The binder covers a helical face of a Rop family plasmid primer RNA-binding protein from Enterobacteriaceae, where acidic side chains lie alongside leucines and aromatic rings. All structures and binding outcomes described here are predicted, not measured.

Target sequence: MTRQESAALNMAKFIRAQTLLLLERLEQMDLDEAAGCCEHLHYQAEALYAMLNAQIGEENACKSVNGCAIQCAAVRRGRGVGA

Starting sequence of the 94-residue minibinder: SRRERLKRRFERRLRILLRRFGRLLAQRGVRVVVSEEEIERYAAEAARRYPPSELEEAAIFAANSLADNLGLSGRHREVADEAIREIAEAARRQ

Structure prediction before any mutation:
Amino acid sequence: MTRQESAALNMAKFIRAQTLLLLERLEQMDLDEAAGCCEHLHYQAEALYAMLNAQIGEENACKSVNGCAIQCAAVRRGRGVGA
Amino acid sequence: SRRERLKRRFERRLRILLRRFGRLLAQRGVRVVVSEEEIERYAAEAARRYPPSELEEAAIFAANSLADNLGLSGRHREVADEAIREIAEAARRQ
Repeated sequence: MTRQESAALNMAKFIRAQTLLLLERLEQMDLDEAAGCCEHLHYQAEALYAMLNAQIGEENACKSVNGCAIQCAAVRRGRGVGA
Repeated sequence: SRRERLKRRFERRLRILLRRFGRLLAQRGVRVVVSEEEIERYAAEAARRYPPSELEEAAIFAANSLADNLGLSGRHREVADEAIREIAEAARRQ
């Protein structure tokens, strides 16, 4: 995994965590519309992380086949770490 | 109305606790996919069974229902049970 790939995954993971923390705070503040908007934002952050994790995992799986091979196995998109 | 708002808020709090539950599972090596539909369904079911004053009990019910639906057993269920105790603690503080 490259430095750029690792950085992107870490940034996406951070955004996912922050949107959940913000959602919790907005709910505690009884800001109904903002909390609803933030819940949607958090859902999108989860989807983004899953998409990045799958795409980066697909690239690395292709590179690791047979150790020296450039052969790629079919990798299904949408499989990621559960929330 | 105020009553509708309180009920909507109760369900949202339950969904937030279920998202936290899913995050705790993932952090502890139980890699499962928890869909938005599942979160919404089990939060709504708990909100039908429990009044808003019983957020802790509702959260425990919802998280157990989710863990059952995920088919968690053995070591994974032990991790889930510990996570349920943690979100119950969080619910009690509210």

The starting binder meets this face mainly through its arginine-rich first helix. Mutations always refer to the binder, and each trial is compared with the parent sequence, the best design up to that point.

Trial 1 tests R19L, and the variant is predicted to be a far stronger binder than the parent sequence. In the first helix, R19 lies against target L20 and H42 and forms a salt bridge with E39. Leucine gives up the bridge but keeps the other contacts as the binder shifts. A compact hydrophobic group probably suits this partly nonpolar patch better than a long, charged one. R19L is carried forward.

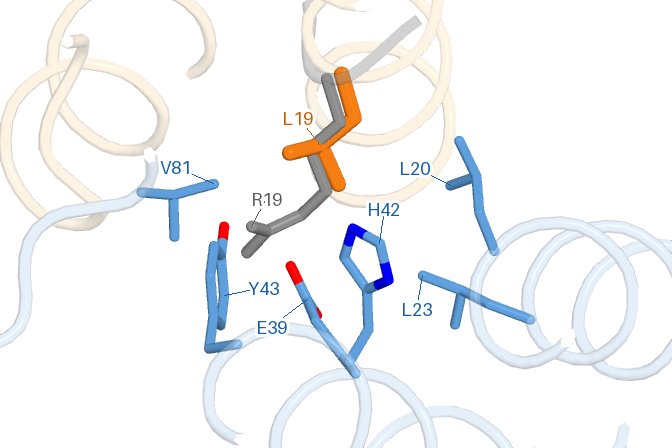
R19L, with the old side chain in gray, the new one in orange and target residues, including L20, E39 and H42, in blue. Throughout, dashed lines are the polar contacts of just the one model drawn; the text goes by what most predictions agree on, which may be fewer bonds.

Trial 2 introduces A26Y, and modelled engagement with the target remains steady. Alanine has no lasting contact, whereas tyrosine reaches from the first helix to rest against target Y49 and hydrogen-bond to it. The binder moves, and its R23 meets target A17. These added contacts bring no clear benefit, and the mutation is not kept.

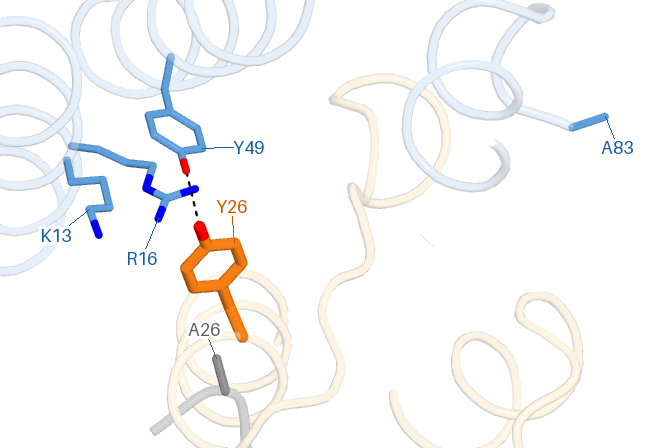
A26Y with target K13, R16 and Y49.

In trial 3, E36Q with R85A raises predicted affinity over the parent sequence. Position 36, in the second helix, leans on target Y43 as either glutamate or glutamine, and position 85, in the fourth helix, makes no stable contact as either residue. Removing a negative charge near an acidic surface may help, but neither mutation is tested alone. Both are carried forward.

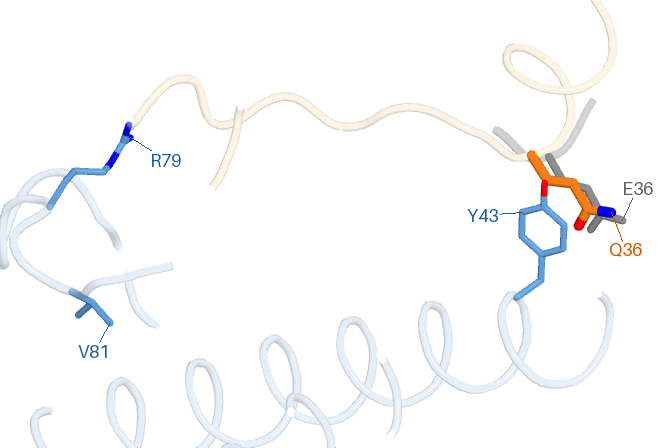
E36Q with target Y43, R79 and V81.

Trial 4 makes R9Y, for which much weaker binding is computed. From the first helix, R9 forms salt bridges with target E27 and D30, while tyrosine manages only a hydrogen bond to D30. This acidic patch appears to need a positive charge, which a neutral ring cannot supply. R9 stays.

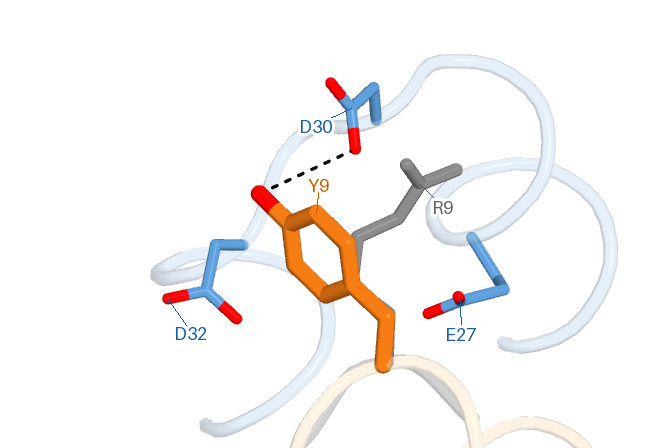
R9Y with target E27, D30 and D32.

Trial 5 combines R8E and L19F, giving a variant predicted to be a far weaker binder. R8E removes a salt bridge to target D32. Phenylalanine keeps the leucine's contacts and adds target L23 and Y43, while binder R23 gains a bridge to target E46 and binder R9 sits less closely against target D30. The charge reversal, crowding by the ring or both could be responsible. Neither mutation is kept.

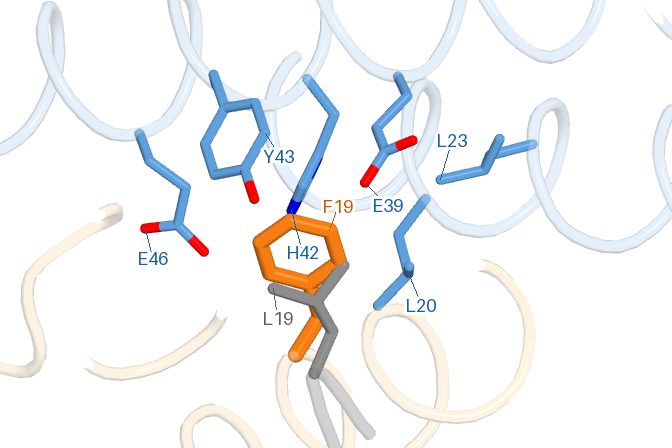
L19F with target L20, L23, H42 and Y43.

With R23L and A26Y in trial 6, predicted engagement intensifies. Binder R23 sits close to the like charge of target R16, whereas leucine nestles against target R16, A17 and L20. Y26 contacts target R16 and again hydrogen-bonds to Y49. In the shifted pose, binder R20 settles against target L20 and binder R8 loses its bridge to target D32.

A26Y alone was neutral on an earlier parent sequence, so replacing repulsion with hydrophobic contact at position 23 is a plausible cause, although the two mutations may cooperate. Both are carried forward.

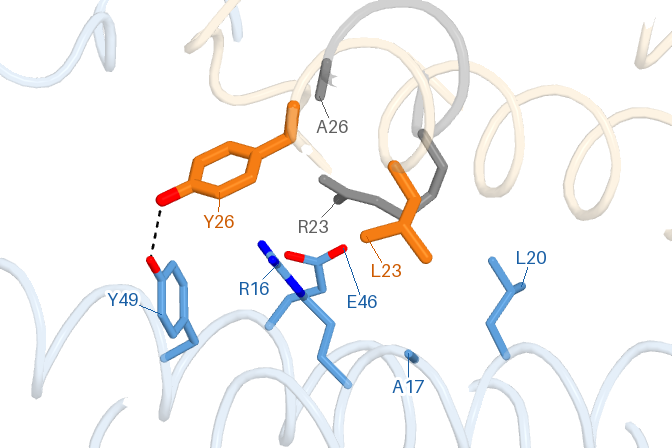
R23L and A26Y with target R16, A17, L20 and Y49.

In trial 7, V32A lowers predicted affinity. Neither side chain at this loop position holds a contact with the target, yet the binder shifts: its R5 gains a salt bridge to target D30, and its L19 loses the contact it has with target Y43 in the parent sequence. Valine may act indirectly by supporting the binder's shape, and it is retained.

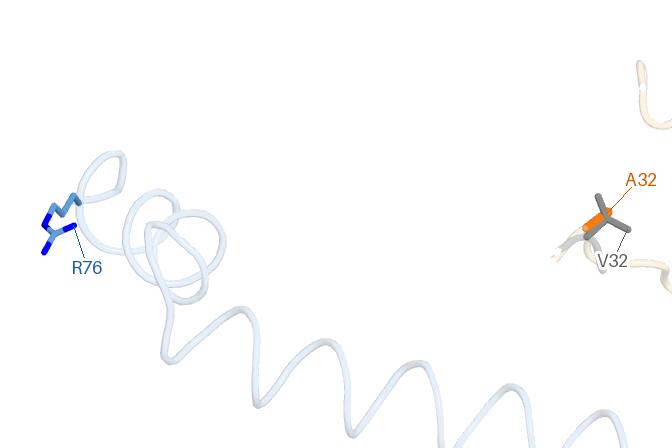
V32A with target R76.

Trial 8 pairs R31E with I39V, and computed binding is essentially unaltered. Loop position 31 has no regular target partner with either charge, and position 39, in the second helix, only grazes target Y43 as isoleucine or valine. The parent sequence stands.

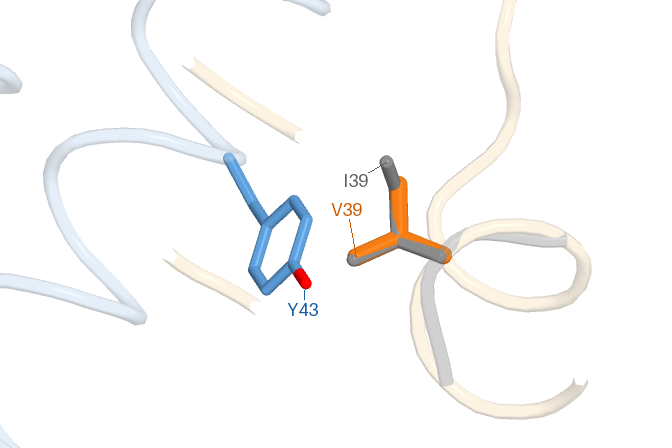
I39V with target Y43.

Trial 9 tests Q27E and Y42L, and the variant is predicted to be about as good a binder as the parent sequence. These positions, in the first and second helices, stay off the interface. The binder moves and its L23 leaves target R16, apparently at little cost. Neither mutation is adopted.

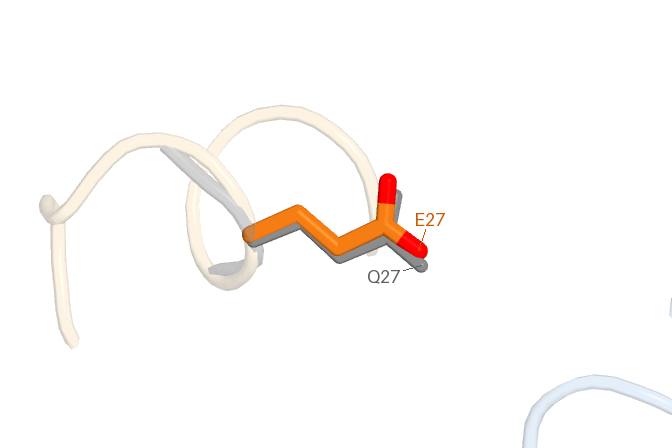
Q27E, with the old binder laid onto the new pose and no target residue near enough to draw.

With V79I in trial 10, engagement is expected to hold steady. The pose changes, but this conservative substitution in the fourth helix makes no lasting target contact before or after. The parent sequence is unchanged.

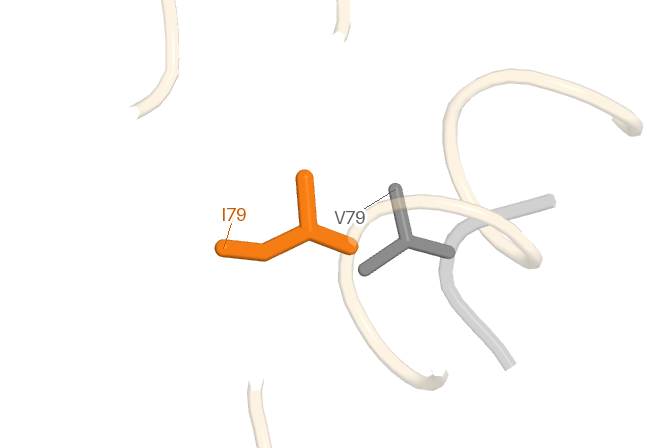
V79I, with no target residue near enough to draw.

In trial 11, R13D with L19V sharply lowers predicted affinity. In the parent sequence, R13 forms a salt bridge with target E27, and L19 lies against target L20, H42 and Y43. The variant cannot be placed reliably on the target, so its contacts are unknown. An acid facing E27 and a shorter side chain at position 19 are both plausible liabilities, and both are discarded.

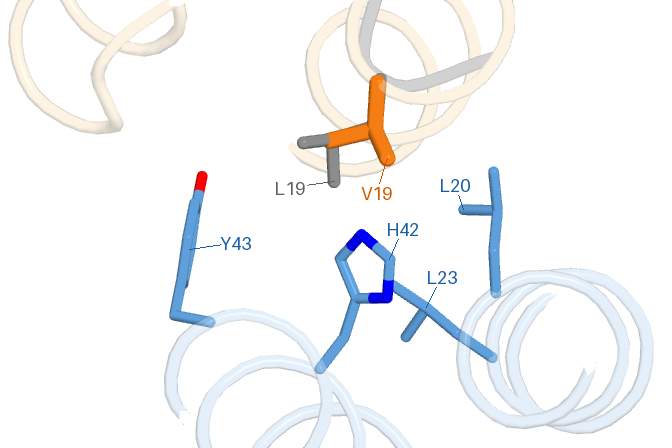
L19V, with the variant laid onto the earlier design's pose, beside target L20, L23, H42 and Y43.

Trial 12 makes E54R, with little change in computed binding. This loop position forms no persistent target contact with either charge. The binder shifts and its L23 parts from target R16, again without a clear penalty. E54 stays.

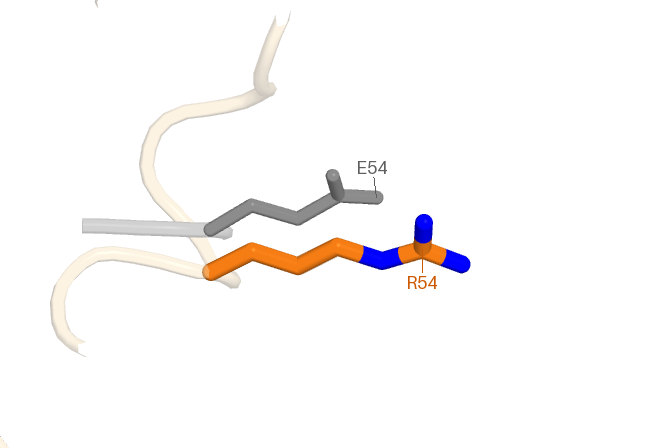
E54R, with no target residue close enough to show.

Trial 13 combines E37T and R41Y, and the variant is predicted to bind about as well as the parent sequence. Although the pose moves, neither of these second-helix positions engages the target consistently, before or after mutation. The pair is not carried forward.

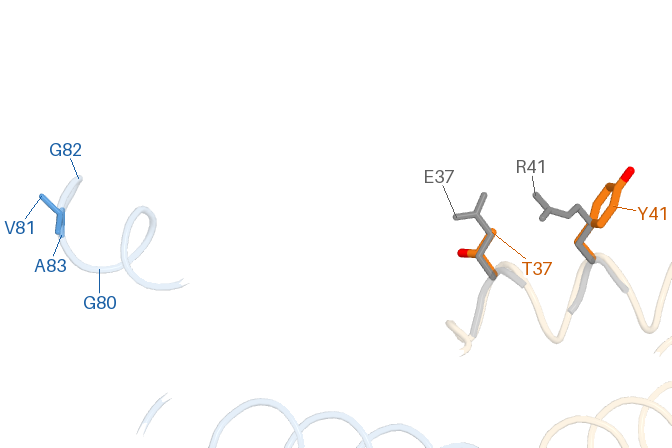
E37T and R41Y with target G80, V81, G82 and A83.

With L23I and R41D in trial 14, modelled engagement fades. Isoleucine keeps the contact with target R16 but loses A17 and L20, and position 41 remains off the interface. As the binder shifts, its R20 leaves target L20, and its Y26 trades target R16 for a hydrogen bond to N53. Isoleucine branches nearer the backbone and may fit less well than leucine, though an effect of the added acid cannot be excluded. Both mutations are dropped.

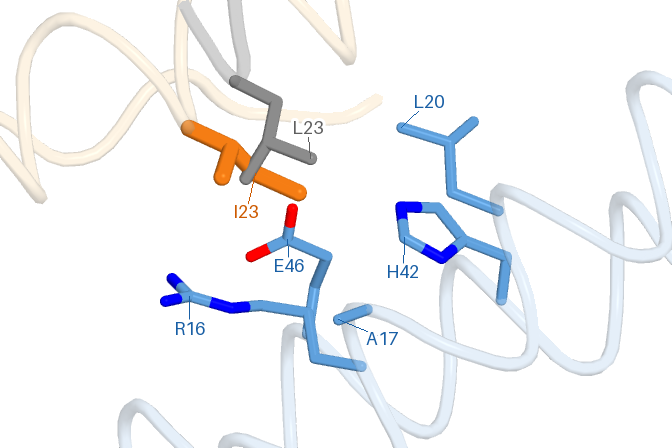
L23I with target R16, A17 and L20.

In trial 15, L19V with R41L greatly lowers predicted affinity. Valine still touches target L20 and H42 but no longer reaches Y43. Further along the helix, binder L23 loses target A17 and L20, and binder Y26 loses target R16. Position 41 makes no stable contact and accepted tyrosine in trial 13, so suspicion falls on the shorter valine, although it is not tested alone. Neither mutation is kept.

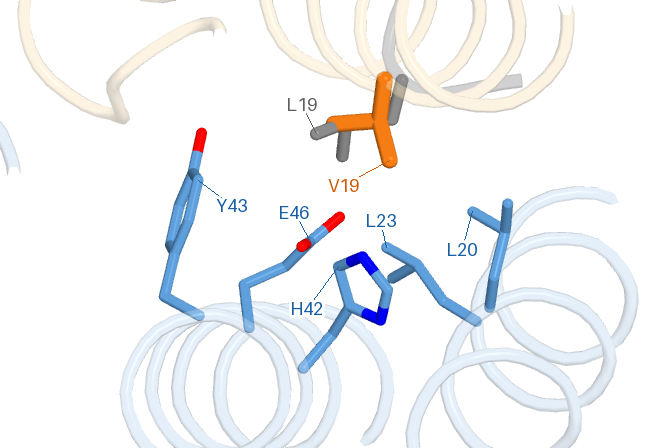
L19V with target L20, H42 and Y43.

Trial 16 introduces R20E and Q36P, and computed binding is much weaker. Position 20 still rests on target L20, but its salt bridge with target E24 becomes a close approach of like charges. Proline keeps the contact with target Y43, while the binder moves and its L23 loses target R16. Repulsion and distortion of the second helix by proline could each contribute. The parent sequence stands.

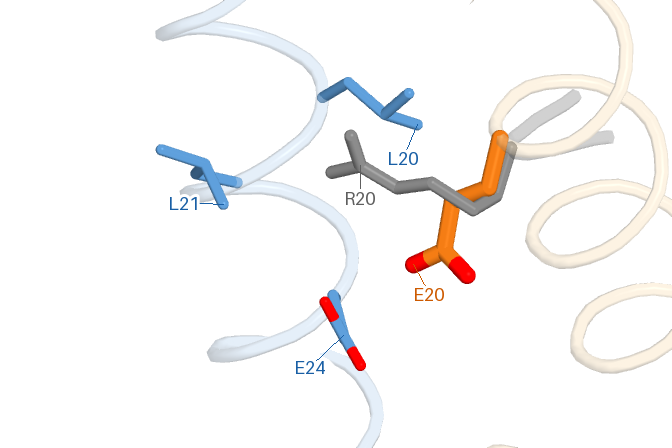
R20E with target L20, L21 and E24.

Trial 17 tests I16K, and the variant is predicted to be a far weaker binder. I16 sits midway along the first helix against target L23, E24 and E27, and with lysine no dependable binding arrangement emerges. Despite the nearby acids, the site seems to call for a hydrophobic group that covers the leucine and the nonpolar stems of the glutamates. I16 is retained.

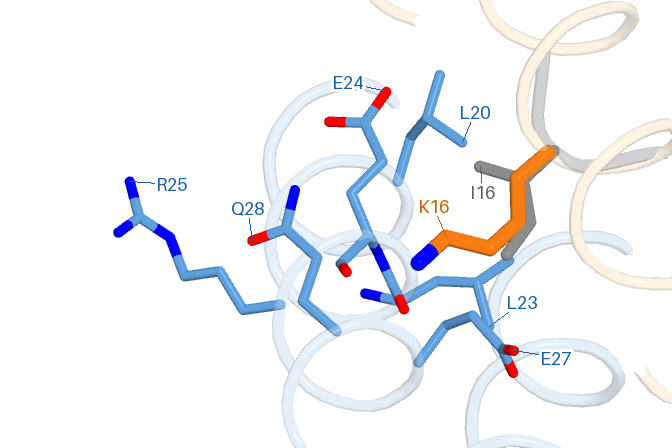
I16K, with the variant laid onto the earlier design's pose, beside target L23, E24 and E27.

With L19E and I39L in trial 18, predicted engagement fades sharply. Glutamate stays against target L20 and hydrogen-bonds to H42, but loses Y43 and approaches the like charge of E46. Binder position 39 loses its faint contact with target Y43. In the shifted pose, binder R12 gains contact with target E39, while binder R13, R20 and L23 sit less closely against their partners. A charge at position 19 again looks unfavorable, though I39L may share the cost. Neither is kept.

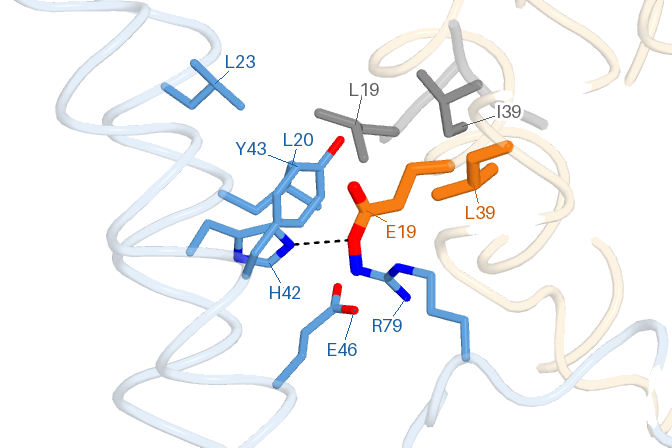
L19E and I39L with target L20, H42, Y43 and E46.

In trial 19, R15K with Q36H lowers predicted affinity by a large margin. Lysine preserves the arginine's salt bridge to target E39, and histidine preserves the glutamine's contact with target Y43. The pose shifts, letting binder R12 hydrogen-bond to the backbone of target D32 and bringing binder E40 near target E39. That repulsion may matter, but the contacts do not readily explain so large a loss. Both mutations are discarded.

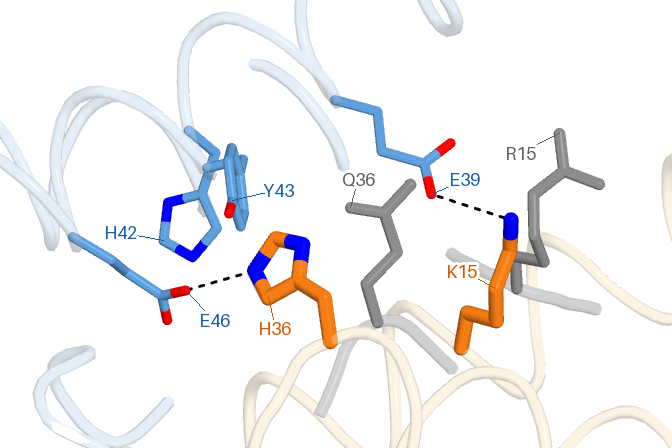
Q36H and R15K with target E39, H42 and Y43.

The best design overall is the one from trial 6, which carries R19L, R23L, A26Y, E36Q and R85A. It is predicted to bind far better than the starting design, with a confidently modelled interface.

Final sequence: SRRERLKRRFERRLRILLLRFGLLLYQRGVRVVVSQEEIERYAAEAARRYPPSELEEAAIFAANSLADNLGLSGRHREVADEAIAEIAEAARRQ

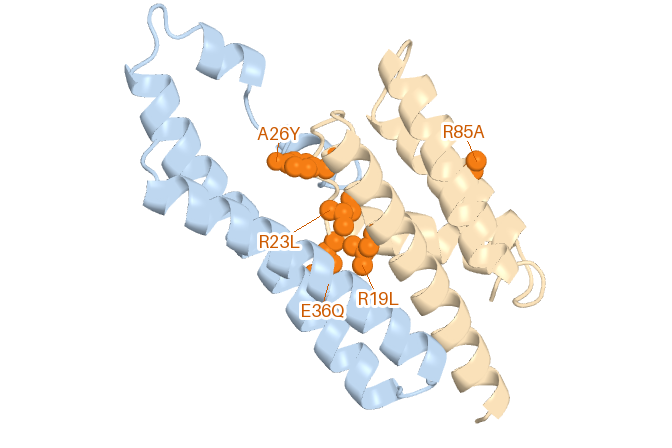
The final complex, with the target in pale blue, the binder in pale orange and side chains that differ from the start as orange spheres.

Against this target, the predictions favor a helix with a hydrophobic stripe bordered by arginines. Binder I16, L19 and L23 form the stripe, covering target A17, L20, L23, H42 and Y43, with leucine the best residue tried at binder positions 19 and 23. Binder R9, R12, R13, R15 and R20 pair with the acidic target residues E24, E27, D30, D32 and E39. At the edges, binder Y26 meets target Y49 and binder Q36 meets target Y43, though neither is shown to help alone.

The predictions argue against charges within the stripe, against replacing the interface arginines and against trimming the binder's loop residue V32. Variants with valine or phenylalanine at position 19, isoleucine at 23, or proline or histidine at 36 also fare worse, though always alongside a second mutation. Most other changes away from the interface make little difference, and added contacts alone do not ensure tighter predicted binding.